# A helical minibinder against an ArsR-type domain

A phenylalanine on a helix near the target's C-terminus lies among aromatic and aliphatic neighbors, with a cysteine-bearing loop close by. The target is an HTH arsR-type domain-containing protein from Gammaproteobacteria, and the 76-residue binder meets it with helices 2 and 3. All structures and effects described here come from structure prediction, and real binding may differ.

Target sequence: MDSIESAKVLKELGHPERLRVFQELSDVGLEGITVGELRDRLKLNGSTLSNYLSNLVAVNLVVQVREGKSIRCTANYDTFDAAFDYIRRNCGKCPATY

Starting binder: DNYDFSNFSPELREIFEKGIRDVREGKDSEPFFKAIQAMADELEKAAASGDKEKEKQAKQLLYYLGKELRPILKNN

Modelled complex:
């Protein structure tokens, strides 16, 4: 993890609709949810959700696995924690702990 | 709240301070998300240009935004 990687992670979550997508995946848990089911829960059109998921996958906040004709999405909680911990450790005067 | 904006514009300072204040007060979170976007952009630019002082300052500011973001992610 470096400055550019950590900034990109936080930037993608610094978008209210992408954050909403990530939160829903977080709520579902480790089993994840299909793109179709996620679209239905969030009431997003398919192209909008696809764009949001693509951005989150690009920074490793979401992992996608093909299951036949469906794609299953899971949240990668470790990616945010790694980016935030990098920033905390490398900001100079920030506390070492919360 | 001793934020160091010495290498950043007054406009960026205003965006940041409004974002932090409003989310802490339970108000509209749009300024908070705008602040994250702006500070993440500043960190990317500083890192890409090799400006270590600006990079450190951007990390300090982004850390404070991330502190507010983390509880949002963990609590629905």
């Amino acid at each position: 993890m470096d400055s550019i990687e950590s900034a990109k992670v936080l930037k993608e979550l610094g978008h209210p609709e992408r954050l909403r997508v990530f939160q829903e995946l977080s709520d579902v848990g480790l089993e994840g949810i299909t793109v179709g089911e996620l679209r239905d829960r969030l009431k997003l059109n398919g192209s909008t959700l696809s764009n949001y998921l693509s951005n989150l996958v690009a920074v490793n906040l979401v992992v996608q696995v093909r299951e036949g004709k469906s794609i299953r999405c899971t949240a990668n909680y470790d990616t945010f924690d790694a980016a935030f911990d990098y920033i905390r450790r490398n900001c100079g005067k920030c506390p070492a702990t919360y | 709240d001793n934020y160091d904006f010495s290498n950043f514009s007054p406009e960026l300072r205003e965006i940041f301070e409004k974002g932090i204040r409003d989310v802490r007060e339970g108000k509209d979170s749009e300024p908070f998300f705008k602040a994250i976007q702006a500070m993440a952009d500043e960190l990317e630019k500083a890192a890409a240009s090799g400006d270590k002082e600006k990079e450190k300052q951007a990390k300090q500011l982004l850390y404070y935004l991330g502190k507010e973001l983390r509880p949002i992610l963990k609590n629905n």

Each variant mutates the working design, meaning the best binder so far, and is compared with it.

## The surface around target G14 and L19

The F33Y+A40S substitutions are predicted to enhance affinity. On binder helix 2, Y33 keeps the phenylalanine's contacts with target G14, P16 and L19 but leaves H15. S40 stays against target A7 and K11 and adds a hydrogen bond to the A7 backbone, which alanine's side chain cannot make. Elsewhere, binder I36 reaches target L10 and binder L73 reaches target Y77, while binder R70 loses its salt bridge to target D81. Either mutation could account for the gain, and both enter the working design.

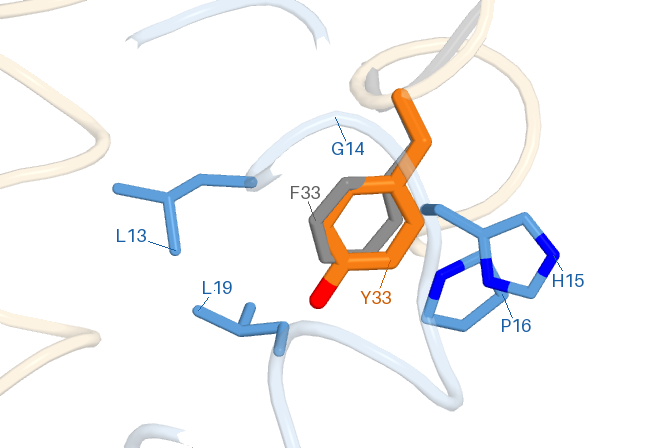
F33Y beside target G14, H15, P16 and L19, with the old side chain gray, the new one orange and target residues blue. Only one of the repeated predictions is pictured each time, with dashes for its possible hydrogen bonds; the discussion ignores those that don't recur across predictions.

With I36L+L73M, the binder is expected to underperform the working design by a wide margin. L36 keeps target G14 but loses L10. Near the end of helix 3, L73 fits among target L13, L19, F22, Y77 and F80, whereas M73 retains only F22 and F80. Both replacements are hydrophobic, so shape seems to matter here.

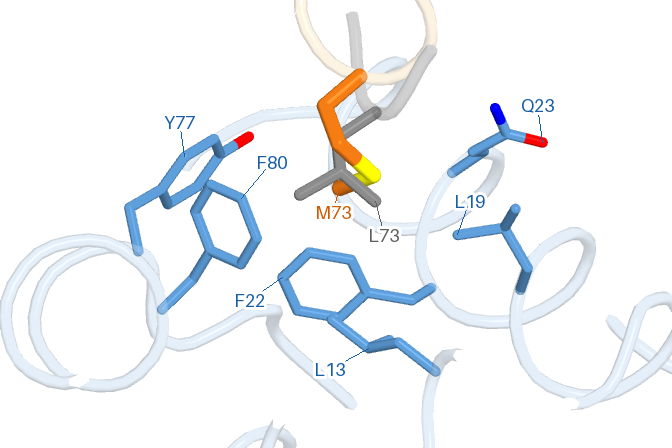
L73M with target L13, L19, F22, Y77 and F80.

## Helix 3 and its neighbors, from target S3 to F84

Relative to the working design, Y63F seems to favor complex formation in the model. The helix 3 tyrosine lies against target F84 and R88, and phenylalanine extends this to C94 and P95. Dropping the hydroxyl may let the ring settle closer to the loop. F63 is carried forward.

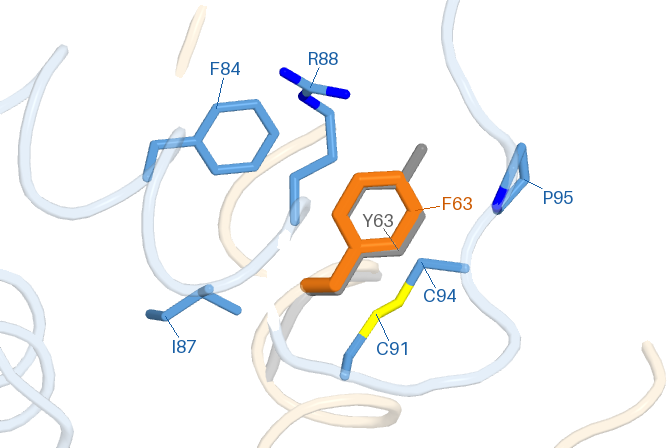
Y63F with target F84, R88, C94 and P95.

E55I probably binds much worse, according to the prediction. The glutamate accepts a hydrogen bond from target S3, which isoleucine cannot do and which it only grazes. Nearby, binder K59 shifts from target S3 and N90 toward Y86 and I87, and binder Q60 loses its hydrogen bond to the target C91 backbone. E55 may help position this end of helix 3.

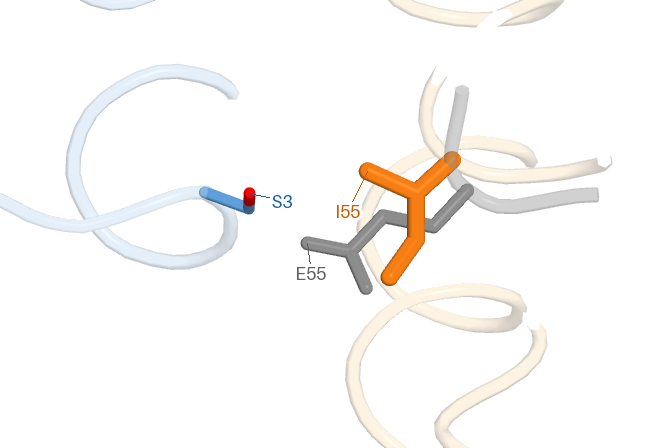
E55I next to target S3.

D41A+F63D is a large predicted loss for binding. The model cannot place this variant reliably, so only the old contacts offer clues. A41 cannot form the aspartate's salt bridge to target K11, and D63 brings a charge to the largely nonpolar site between target F84 and P95. Either could be responsible.

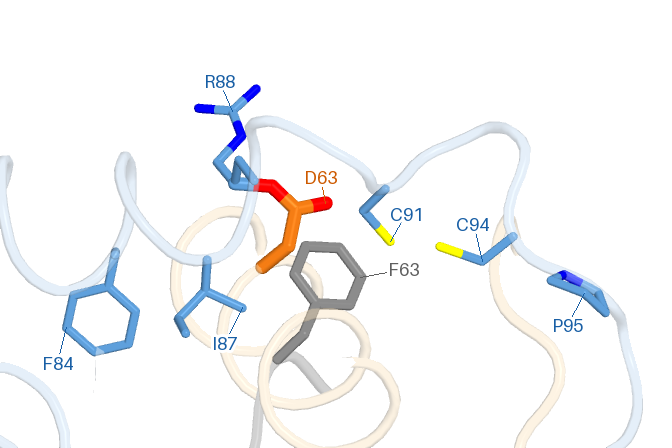
F63D with target F84, R88, C94 and P95.

The D41E+K67F substitutions are expected to reduce affinity sharply. Yet E41 preserves the salt bridge to target K11, and F67 touches target F84 as the lysine does. The contacts do not explain the drop.

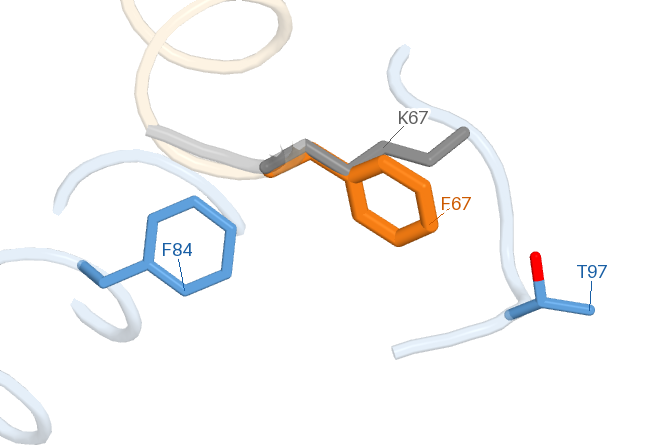
K67F near target F84 and T97.

With Q37N+F63I, the binder falls far behind the working design in the prediction, and its position on the target is uncertain. Binder Q37 hydrogen-bonds to the backbone of target G14, which the shorter asparagine may not reach. Isoleucine keeps position 63 nonpolar but lacks the flat ring that spans target F84 and the loop.

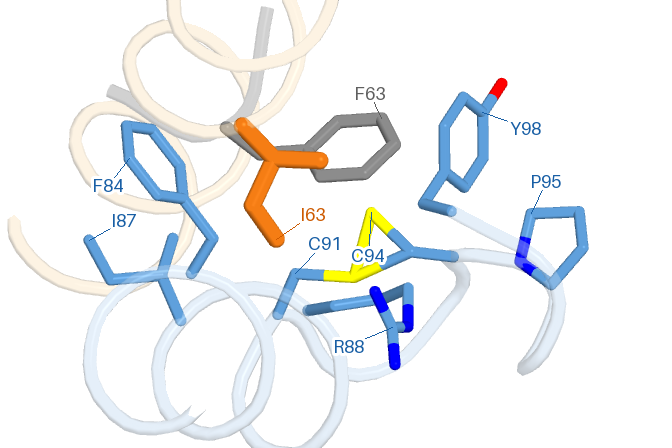
F63I with target F84, R88, C94, P95 and Y98.

L43P+F63Y seems to strongly disfavor the modelled complex, leaving no dependable binding mode. Binder L43 rests against target S3 and A7 from within helix 2, where proline would disrupt backbone hydrogen bonding. Y63 reverses an earlier gain but is compatible with a complex in the starting design, so proline is the likelier main cause.

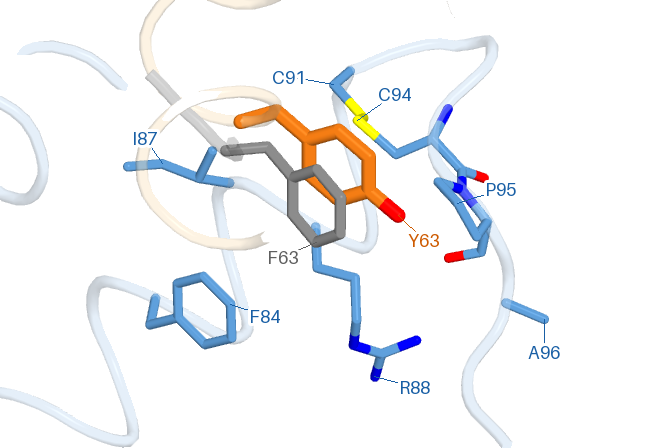
F63Y laid onto the earlier design's pose, with target F84, R88, C94 and P95.

## The hydrophobic pocket at target F22 and F80

Going by the model, K67I+L73D probably binds far worse. No trustworthy arrangement of the complex emerges. D73 would bury a carboxylate in the leucine's hydrophobic pocket, which is usually costly. I67 also replaces the lysine beside target F84, and its share of the effect is unknown.

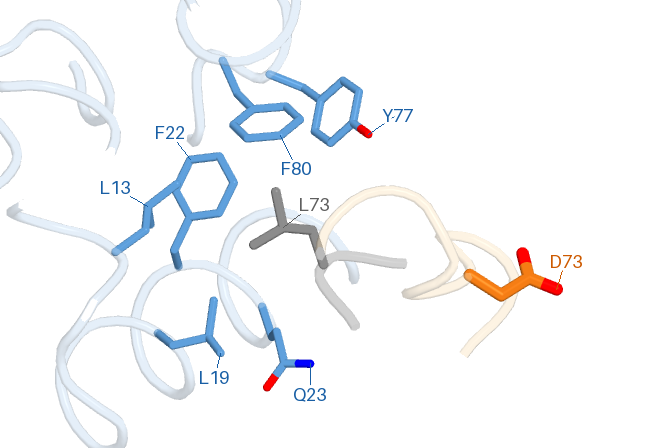
L73D laid onto the earlier design's pose, with target L13, L19, F22, Y77 and F80.

I36Q+L73S is a heavy computed loss for binding. Again the binder's placement is unresolved. Glutamine brings an amide to the isoleucine's spot against target L10 and G14, while serine is probably too small and polar to fill the pocket at target F22 and F80.

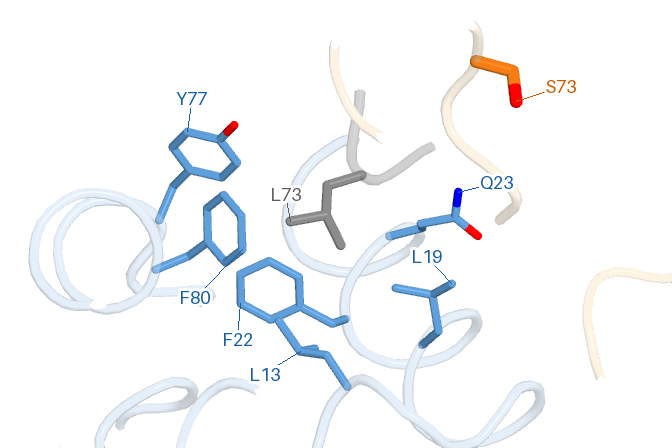
L73S laid onto the earlier design's pose, with target L13, L19, F22, Y77 and F80.

## From target A7 back to the F22 pocket

The S40G+L43P substitutions are predicted to reduce affinity greatly. The model settles on no clear complex. Glycine removes the side chain that touches target A7 and K11 and hydrogen-bonds to their backbone, and proline again displaces the leucine at target S3 and A7. Both residues tend to destabilize helices, so helix 2 itself may suffer.

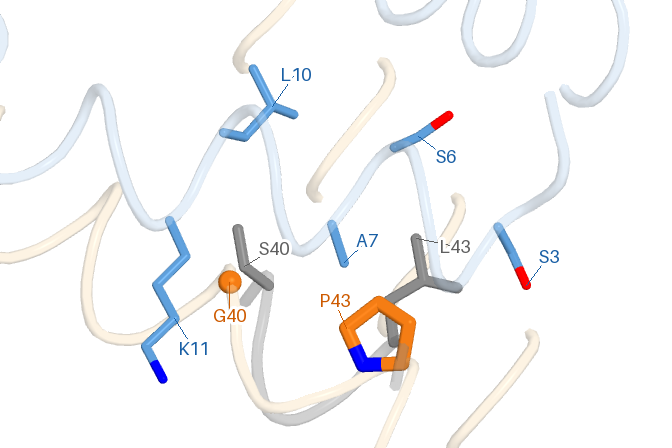
S40G+L43P with target S3, S6, A7, L10 and K11.

With S40V+A47Y, the binder is expected to do far worse than the working design, and it cannot be positioned with confidence. Both mutations enlarge small residues facing the target's first helix: binder S40 at A7 and K11, and binder A47 at I4. Crowding at either site is plausible.

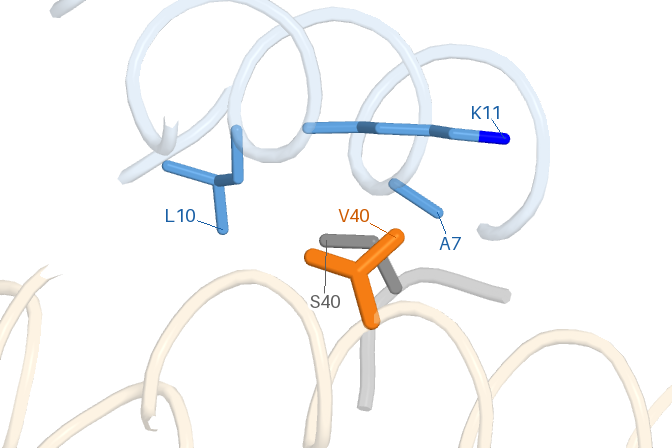
S40V with target A7, L10 and K11.

L73W seems to strongly disfavor complex formation in the prediction. Tryptophan keeps target F22 and F80 and picks up Q23, but gives up L13, L19 and Y77. The indole is probably too bulky to sit where leucine does. As a lone mutation, it directly shows how sensitive this position is.

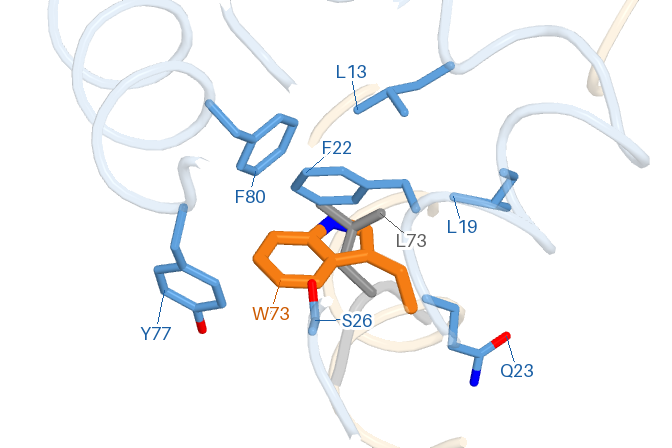
L73W with target L13, L19, F22, Q23, Y77 and F80.

L43F probably binds much worse, as modelled. Phenylalanine touches target S3 and A7 just as leucine does, and binder R70 even regains its salt bridge to target D81. These contacts leave the loss unexplained, though the ring may fit poorly against such small residues.

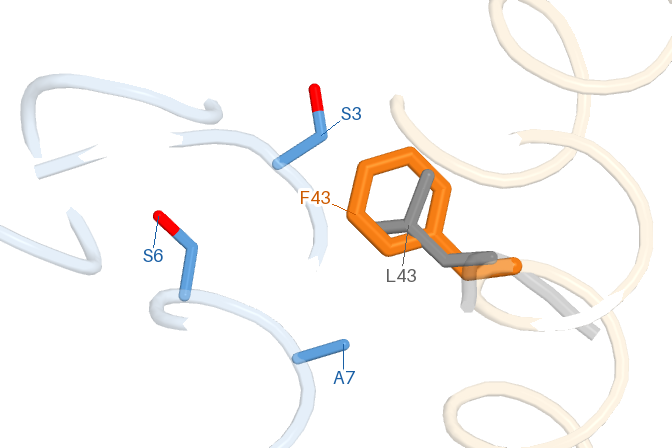
L43F with target S3, S6 and A7.

## The target's C-terminal helix and loop

K59L+Q60H is a predicted gain for binding. On helix 3, L59 gives up the lysine's hydrogen bond to target S3, keeps N90 and C91, and adds Y86 and I87, whose nonpolar surfaces plausibly suit leucine. H60 loses the glutamine's hydrogen bond to the target C91 backbone but stays against that residue and reaches K93. Farther away, binder N75 gains contact with target Q23 and D27, while binder L73 loses target L19. The credit cannot be divided, and both mutations join the working design.

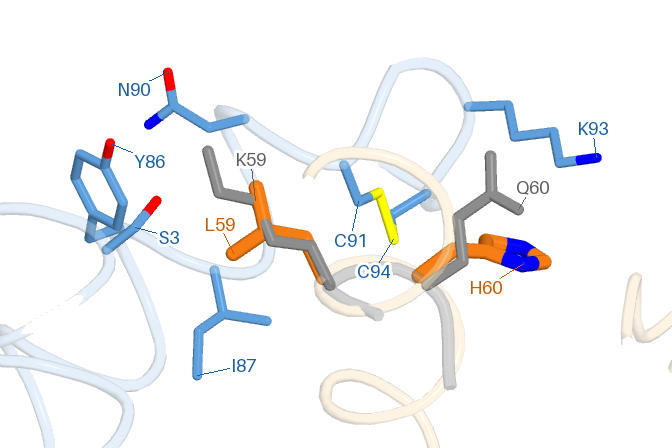
K59L+Q60H with target S3, Y86, I87, N90, C91 and K93.

The S40A+R70L substitutions are roughly neutral for predicted affinity. A40 loses the hydrogen bond to target A7 but still touches A7 and K11. L70 lies against target F80, F84 and Y98, as the arginine does. Neither the serine's hydroxyl nor the arginine's charge appears essential, although opposing effects could cancel. The working design stays as it is.

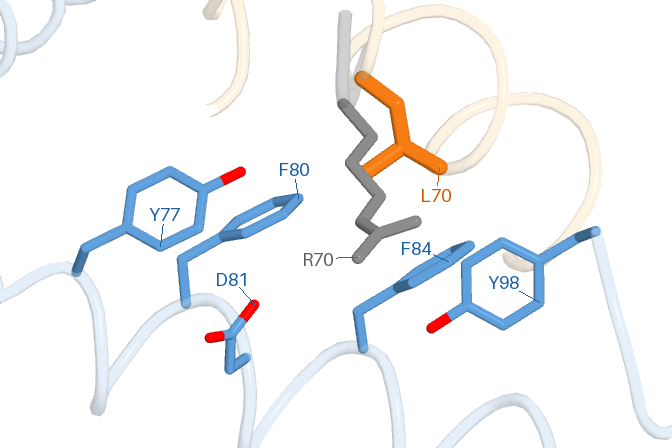
R70L with target F80, D81, F84 and Y98.

## What the target wants

The best design carries F33Y+A40S+K59L+Q60H+Y63F. It is predicted to bind far better than the starting binder, with a confidently modelled interface.

Final binder: DNYDFSNFSPELREIFEKGIRDVREGKDSEPFYKAIQAMSDELEKAAASGDKEKEKQALHLLFYLGKELRPILKNN

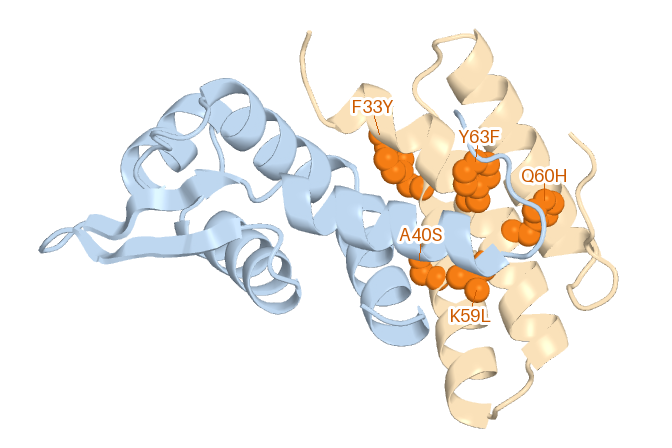
The final complex, with the target pale blue, the binder pale orange and side chains that differ from the start as orange spheres.

The predictions favor closely fitted nonpolar side chains on binder helix 3: leucine at 73 in the target's F22 and F80 pocket, and phenylalanine at 63 between target F84 and the C94–P95 loop. Leucine at 59 with histidine at 60 suits the surface around target I87 and C91. Binder position 70 appears to accept arginine or leucine, while position 55 favors glutamate, a hydrogen-bond partner for target S3, over isoleucine.

On binder helix 2, the favored pattern is an aromatic ring at 33, serine or alanine at 40, and leucine at 43. I36, Q37, D41 and A47 are sensible to keep, as is K67 on helix 3, though each is changed only in paired variants.

The predictions argue against proline within helix 2, extra bulk facing the target's first helix, and charged, small polar or oversized residues at the binder's hydrophobic anchors. Even swapping one nonpolar side chain for another can be costly when the shape differs.